# A notebook on binding the flank of a GMP synthase domain

The surface to be covered is a mixed one: the exposed edge of a β-strand, greasy patches on the helices around it, and a rim of charged and polar side chains. It belongs to the glutamine-hydrolyzing GMP synthase of Methanosarcina, an enzyme that helps make the nucleotide GMP; the chain used here may be only one domain of it. The binder is a 64-residue miniprotein.

Every pose, contact and ranking below comes from computer models; none of it has been measured in a laboratory.

Target sequence: MSFLIMDFHAKVIGMGKPVLGSCFGAQLIAEVLGGKVTRNRFKEIGWHRVKAVADENSNNEGKIISGLPAGLFPEFTAFMWHGDTFEIPEGAVRLFKSEACQNQGFIYGDNVLGLQFHPETDRQWICNLIEDSGHELVEGEYIQPGEEMLKNEHFLEGSRKIAFSLMDWFEKKCGN

Starting binder sequence: MKKVKLLKELDWEDLLELVQKKGLYYSFVILAISENEAIVVFFDKKGNTLIVRVRKGEKPEIIA

The two are predicted to dock like this:
Amino acid sequence: MSFLIMDFHAKVIGMGKPVLGSCFGAQLIAEVLGGKVTRNRFKEIGWHRVKAVADENSNNEGKIISGLPAGLFPEFTAFMWHGDTFEIPEGAVRLFKSEACQNQGFIYGDNVLGLQFHPETDRQWICNLIEDSGHELVEGEYIQPGEEMLKNEHFLEGSRKIAFSLMDWFEKKCGN
Amino acid sequence: MKKVKLLKELDWEDLLELVQKKGLYYSFVILAISENEAIVVFFDKKGNTLIVRVRKGEKPEIIA
């Protein structure tokens, strides 16, 4: 059914409906929009810093008029569990980066938002993911041990606030 | 998590509670069909999907 899922997403995007994807969902959206999904140089697993890429140069291109929410600056911490990355699709604007992954988020038109990180996490979900996928927690510069992820649960509140701010910003971009 | 404003009545906590009963789904796409309806496609690590329909004033419903 992956062809049917891809076709459905393309049709909804083509109708101008709001679309938001996280992690694999963002990679799917990028692929629908013509961007390639490839292996990232590093796996990112756990809590990692993310920066917005809206620098002064973006003001001269793309006509992205709205500013990102102030609470995203100078950086925020987001939960990640990925080894792949997406190309920024032609016509999309790159929004976010991390030290290990240049492509952490994009917006296409006013209605399609893709986020490589997970804004939707909670403690139980992290516990479940560690239990299911703990074999991926090998030594790596950007791979946190499971115990460290759980000790850092104080980032959960900040992550929820970031998720809400992004959804609010995105809704305004979509004209809602 | 607070409600998603794309659908004024979307309760993200209700969605996650429903989905977690079915398995470990770690990513998603939200497709806002109208002011009153969204489709949320959840993905597990194997690429299997769980498709949830959310309508204003109704509990989320797994449809595939």

In the starting model, the binder's first strand lies along the target's edge strand. Binder Phe28, Ile30 and Ala32 pair through their backbones with target Ser22, Leu20 and Pro18. Binder Val29 and Leu31 reach a greasy patch that includes target Phe8, His9 and Val12. The binder's helix 1 sits near target Met167, Glu171 and Glu120, and its Lys45 forms a salt bridge with target Glu136.

Each step alters the running best, and rankings compare predicted binding. A mutation is carried forward only if it ranks higher; otherwise the running best stands.

## Step 1: leucine 24 to valine

This mutation sits in the binder loop between helix 1 and strand 1. It ranks higher than the starting design and is carried forward. Leu24 rests against target Asn128, Leu129 and Asp132, and Val24 touches the same three. The smaller side chain may simply fit better there, though these contacts alone don't show it. Elsewhere, binder Leu7 gains contact with target Phe170 and Glu171, while binder Val4 loses target Met167.

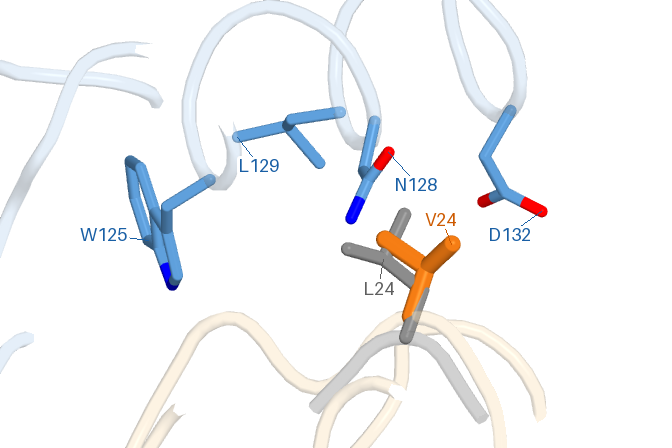
Close-up of leucine 24 to valine, with the old side chain in gray, the new one in orange, and target Trp125, Asn128, Leu129 and Asp132 in blue. Dashes in these pictures mark polar contacts in a single prediction; the text follows the consensus of the predictions, so the two can differ.

## Step 2: glutamine 20 to lysine

Position 20 is near the end of the binder's helix 1. The mutation ranks level with the running best, so glutamine stays. Gln20 has only loose contact with target Asp122, Gln124, Trp125 and Asn128. Lys20 forms a salt bridge with target Asp122 and lies against target Trp125. The opposite charges explain the new bridge, but it brings no predicted gain, perhaps because a salt bridge at an exposed rim adds little.

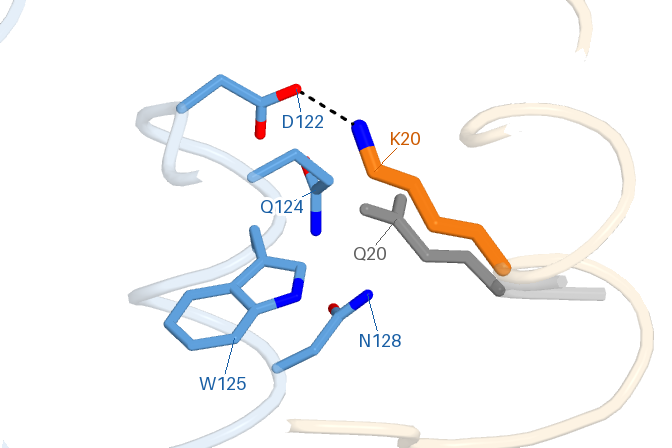
Close-up of glutamine 20 to lysine, with target Asp122, Gln124, Trp125 and Asn128.

## Step 3: lysine 5 to phenylalanine

Here a charged residue early in the binder's helix 1 becomes a large aromatic one. There is no real change in rank, and lysine is kept. Lys5 only grazes target Glu171, and Phe5 finds no lasting target contact at all. With so little at stake on either side, a flat result is unsurprising. Binder Leu7 loses its backbone hydrogen bond to target Glu171, while binder Lys8 gains contact with target Phe164.

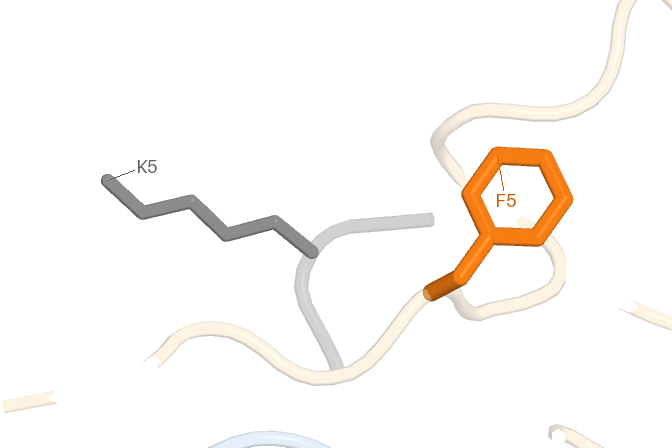
Close-up of lysine 5 to phenylalanine, with the old binder laid onto the new pose; no target residue is close enough to be drawn.

## Step 4: methionine 1 to glutamine, with leucine 6 to asparagine

Two hydrophobic residues at the binder's start, one in the leading loop and one in helix 1, become polar together. The pair ranks lower than the running best and is dropped. Position 1 has a faint contact with target Gly175 and position 6 with target Glu171, both before and after. The target contacts therefore don't explain the drop, and the two mutations can't be told apart.

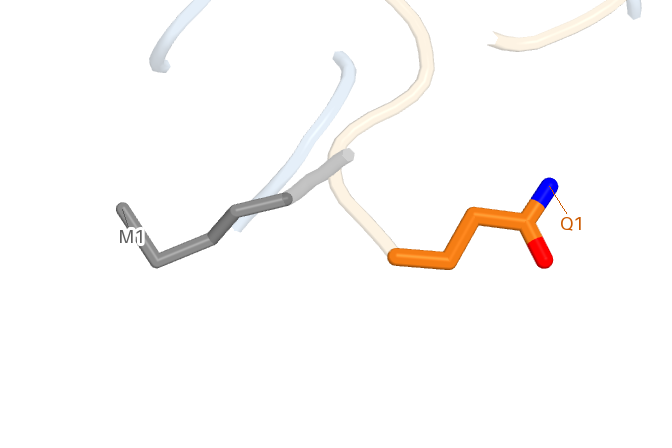
Close-up of methionine 1 to glutamine, with the old binder laid onto the new pose; no target residue is close enough to be drawn.

## Step 5: phenylalanine 28 to histidine

Position 28 lies in the binder strand that pairs with the target's edge. Histidine ranks lower here, and phenylalanine remains. Both residues keep the backbone pairing with target Ser22. What disappears is the packing of the Phe28 ring on target Ser22 and Glu120; His28 offers a hydrogen bond to Ser22 instead. The likely reason is that a smaller, more polar ring gives up more contact than one hydrogen bond repays.

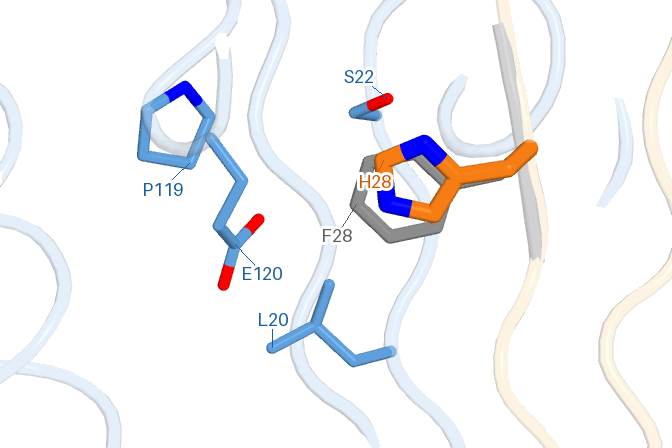
Close-up of phenylalanine 28 to histidine, with target Leu20, Ser22, Pro119 and Glu120.

## Step 6: valine 24 to proline

This step returns to the loop position changed in step 1. Proline ranks lower than the running best, which keeps its valine. Val24 touches target Asn128, Leu129 and Asp132; Pro24 holds on to Asp132 alone. Nearby, the side chain of binder Ser27 loses hydrogen bonds to the backbone of target Ser22 and Gly25. Proline's rigidity may disturb the loop and the start of the strand beside it.

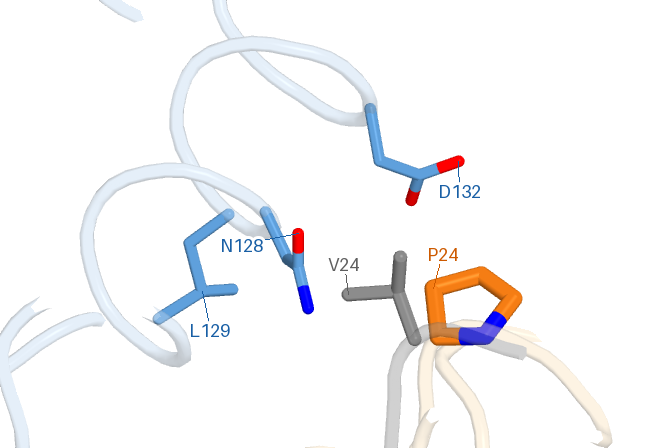
Close-up of valine 24 to proline, with target Asn128, Leu129 and Asp132.

## Step 7: valine 24 to phenylalanine

The same loop position now receives a large aromatic side chain. The result ranks far lower, so valine stays again. Phe24 keeps none of valine's steady contacts with target Asn128, Leu129 and Asp132. Its bulk is probably too much for the space that valine fills. Binder Gln20 picks up a hydrogen bond to target Asn128, but that doesn't rescue the predicted binding.

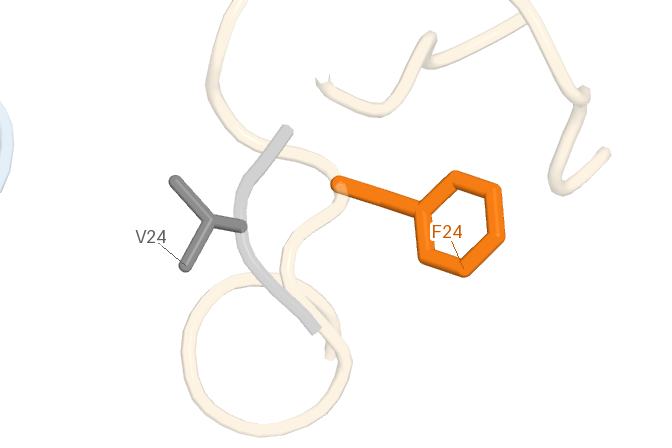
Close-up of valine 24 to phenylalanine, with the old binder laid onto the new pose; no target residue is close enough to be drawn.

## Step 8: leucine 31 to lysine

Leu31 is in the binder's first strand, facing the target's greasy patch. Lysine at this position ranks far lower and is rejected. Leucine nestles against target Phe8, His9 and Val12, whereas the model can't place Lys31 with any confidence. A positive charge is expected to sit poorly among such hydrophobic neighbors.

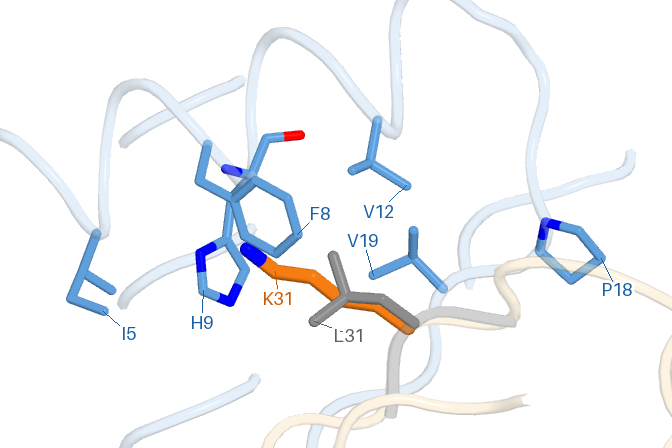
Close-up of leucine 31 to lysine, with the variant laid onto the earlier design's pose, and target Ile5, Phe8, His9, Val12, Pro18 and Val19.

## Step 9: serine 27 to isoleucine

Position 27 opens the binder's first strand. Isoleucine ranks far lower than the running best, and serine is retained. The Ser27 side chain hydrogen-bonds to the backbone of target Ser22, Phe24 and Gly25, and it also touches Phe24. Isoleucine has no polar group on its side chain to make those bonds, and it is bulkier. No trustworthy placement emerges for it.

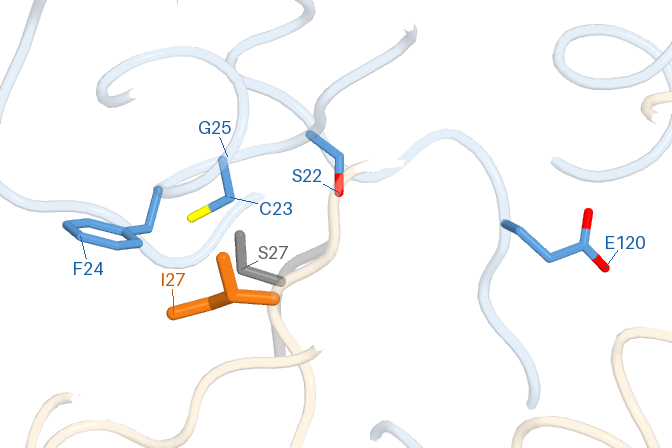
Close-up of serine 27 to isoleucine, with target Ser22, Cys23, Phe24, Gly25 and Glu120.

## Step 10: glutamine 20 to arginine

Helix 1 of the binder is tested again at position 20, with the other common positive side chain. Arginine comes out even with the running best, and glutamine stays. Like lysine in step 2, Arg20 forms a salt bridge with target Asp122; it also lies on target Gln124. Two different positive side chains thus make the expected charge pair without improving the predicted rank.

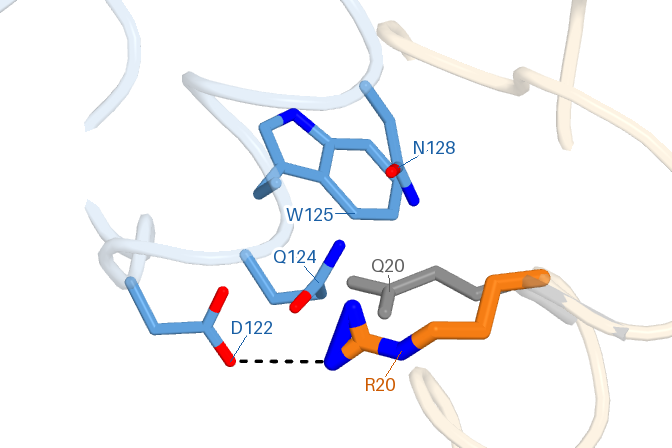
Close-up of glutamine 20 to arginine, with target Asp122, Gln124, Trp125 and Asn128.

## Step 11: phenylalanine 43 to histidine

Phe43 sits in the binder's second strand. Its replacement by histidine ranks about equal, and the running best is unchanged. Phenylalanine lies on target Phe24 and Leu28; histidine keeps Phe24 and trades Leu28 for target Met1. Another aromatic ring seems able to do much the same job. Binder Ser27 loses its side-chain hydrogen bonds in this model, yet the rank holds, which the contacts don't explain.

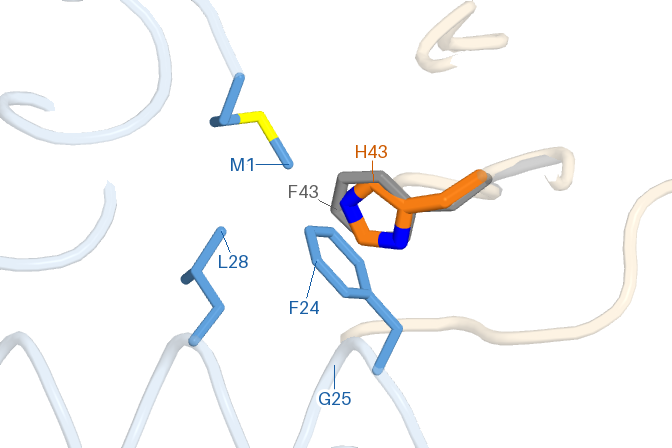
Close-up of phenylalanine 43 to histidine, with target Met1, Phe24, Gly25 and Leu28.

## Step 12: glutamate 9 to asparagine, with leucine 31 to proline

One mutation is in the binder's helix 1, the other in its first strand. Together they rank far lower and are not kept. Glu9 has no steady target contact to lose, while Leu31 packs against target Phe8, His9 and Val12. Neither new residue can be placed reliably. Proline fits poorly within a β-strand, so it is the likelier culprit, but this pairing can't prove it.

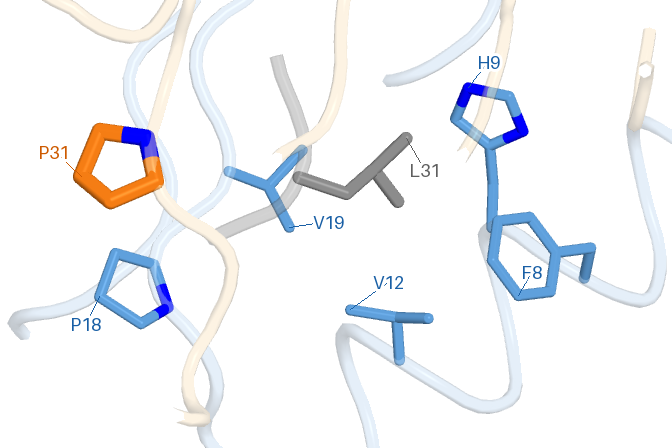
Close-up of leucine 31 to proline, with the variant laid onto the earlier design's pose, and target Phe8, His9, Val12, Pro18 and Val19.

## Step 13: lysine 3 to leucine, with tyrosine 25 to aspartate

The first mutation is in the binder's leading loop, the second in the loop before strand 1. As a pair they rank far lower, and both are discarded. Leu3 gains contact with target Pro18 and Phe170, where Lys3 had none. Tyr25, however, loses its backbone hydrogen bond to target Trp125 on becoming aspartate, and binder Leu7 lets go of target Phe170 and Glu171. Swapping a large aromatic for a small charged residue may be the costly part, though the two changes aren't separated.

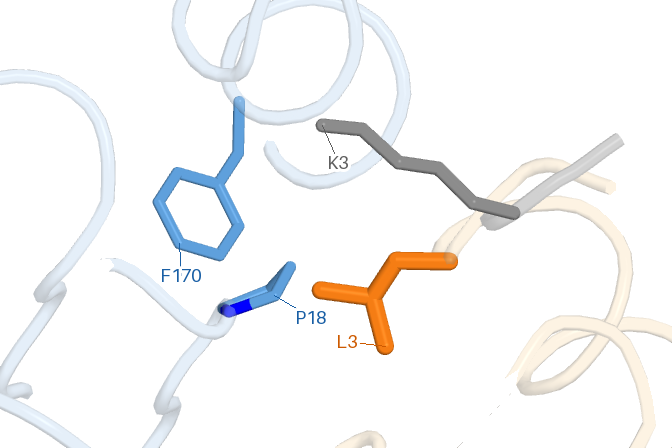
Close-up of lysine 3 to leucine, with the old binder laid onto the new pose, and target Pro18 and Phe170.

## Step 14: tyrosine 25 to lysine, with serine 27 to phenylalanine

Two neighboring positions at the start of the binder's first strand change at once. This combination also ranks far lower, leaving the running best as it was. Before, Tyr25 has a backbone hydrogen bond to target Trp125, and the Ser27 side chain bonds to the backbone of target Ser22, Phe24 and Gly25. Afterward, neither residue has a dependable position. Phe27 can't make serine's hydrogen bonds and is much larger, a plausible part of the loss, but the share of each mutation is unknown.

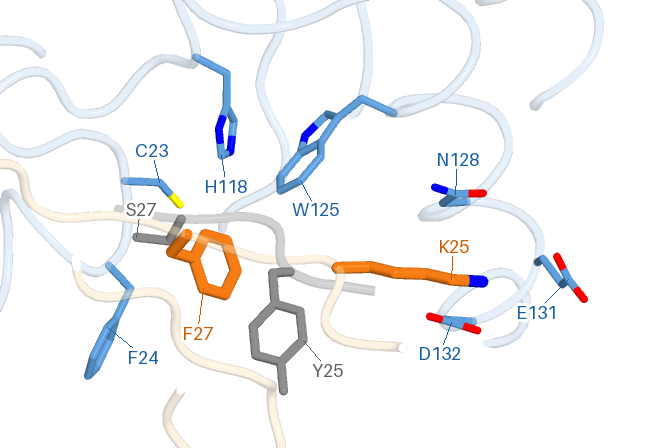
Close-up of serine 27 to phenylalanine and tyrosine 25 to lysine, with target Cys23, Phe24, His118, Trp125, Asn128, Glu131 and Asp132.

## Step 15: valine 4 to alanine

Val4 is at the beginning of the binder's helix 1. Trimming it to alanine makes little difference to the rank, and valine stays. Val4 touches target Pro18, while Ala4 rests on target Glu171 instead. Binder Lys5 also gains a backbone hydrogen bond to Glu171. One small contact replaces another, which fits the level result.

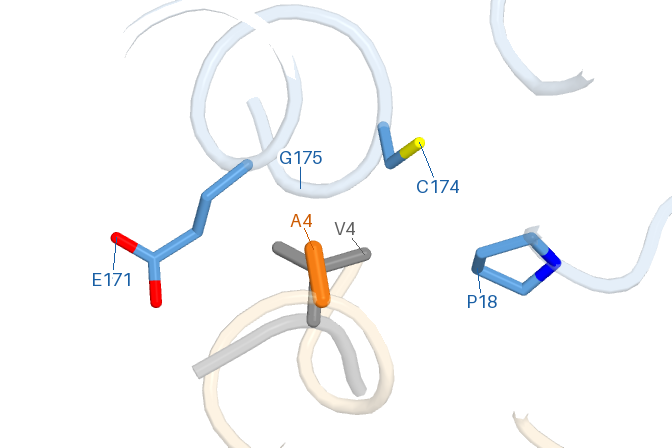
Close-up of valine 4 to alanine, with target Pro18, Glu171, Cys174 and Gly175.

## Step 16: isoleucine 30 to valine

This mutation removes a single carbon from the middle of the binder's first strand. Valine ranks lower than the running best, so isoleucine is kept. Both residues pair through their backbones with target Leu20, and the listed contacts at this position are identical. They don't account for the drop; the slightly smaller hydrophobic side chain may fill its surroundings less well.

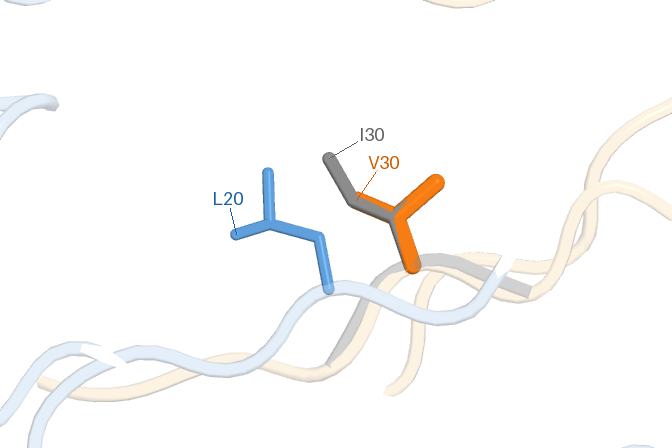
Close-up of isoleucine 30 to valine, with target Leu20.

## Step 17: glutamate 9 to arginine, with glutamate 35 to lysine

One acidic residue in the binder's helix 1 and another in the loop after strand 1 both become basic. The pair ranks higher than the running best, and both mutations are carried forward. Neither glutamate has a steady target contact. Arg9 lies on target Phe164, and Lys35 forms a backbone hydrogen bond to target Asn176. Binder Glu13 gains a salt bridge with target Arg160, while binder Lys8 loses one with target Asp168. Arginine's long side chain can cover an aromatic ring, which may help, but credit can't be divided between the two.

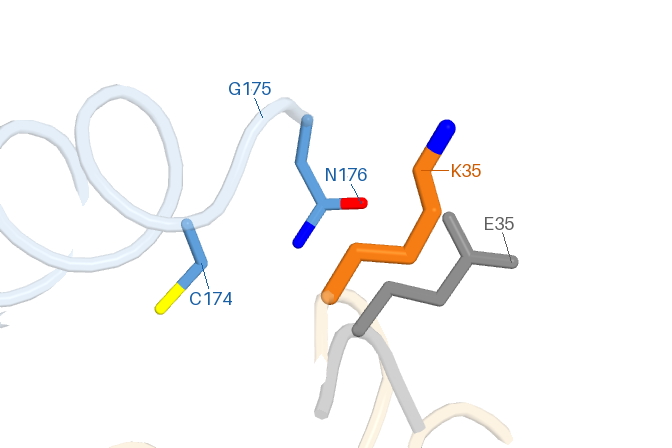
Close-up of glutamate 35 to lysine, with target Cys174, Gly175 and Asn176.

## Step 18: serine 27 to histidine

Position 27 of the binder's first strand is tried once more, this time with a polar ring. Histidine ranks lower, and serine holds its place. His27 keeps a hydrogen bond to the backbone of target Phe24 and touches target Cys23 and Phe24, but serine's bonds to the backbone of Ser22 and Gly25 are gone. Polarity alone seems insufficient; the larger side chain probably suits this tight spot less well.

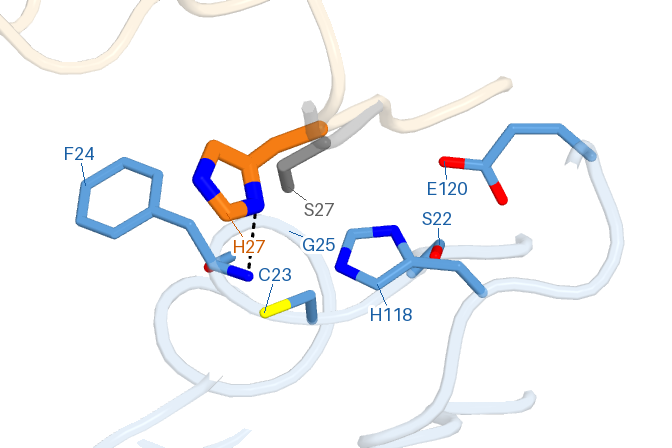
Close-up of serine 27 to histidine, with target Ser22, Cys23, Phe24, Gly25, His118 and Glu120.

## The overall best

The best design is the one from step 17, carrying valine 24, arginine 9 and lysine 35. It ranks far higher than the starting design in predicted binding, and its modelled interface is confident.

Final binder sequence: MKKVKLLKRLDWEDLLELVQKKGVYYSFVILAISKNEAIVVFFDKKGNTLIVRVRKGEKPEIIA

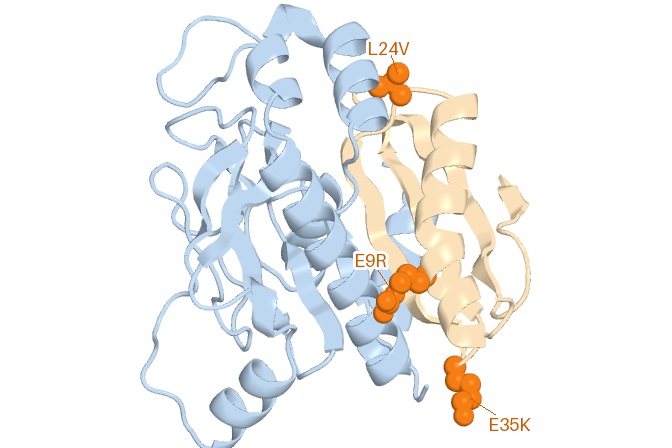
The whole final complex, with the target in pale blue, the binder in pale orange, and the side chains that differ from the start as orange spheres.

## What this target wants from a binder

The predictions favor a binder strand laid along the target's edge strand, with side chains chosen position by position. At 31, they favor a hydrophobic leucine against target Phe8, His9 and Val12; lysine fares badly, and proline does too in a paired test. At 28, a full phenylalanine ring is preferred over histidine, and at 30 isoleucine over valine.

Position 27 calls for something small and polar. Serine reaches the backbone of target Ser22, Phe24 and Gly25, and every larger replacement ranks lower, although phenylalanine was tested only alongside another change. Position 24 favors compact, flexible valine beside target Asn128, Leu129 and Asp132: leucine is somewhat worse, proline worse, and phenylalanine much worse.

Tyrosine is the safer choice at 25, near target Trp125, but both of its replacements came with partners, so this lesson stays tentative. Arginine at 9 and lysine at 35 are favored as a pair, with their separate worth unknown.

Other positions are more forgiving. Lysine or arginine at 20 can pair with target Asp122 without any predicted gain, histidine can stand in for phenylalanine at 43, and positions 4 and 5 tolerate the changes tried. The broad advice is to avoid charge in the greasy patch and bulk where the strand begins, and not to assume that a new salt bridge or an extra contact will improve predicted binding.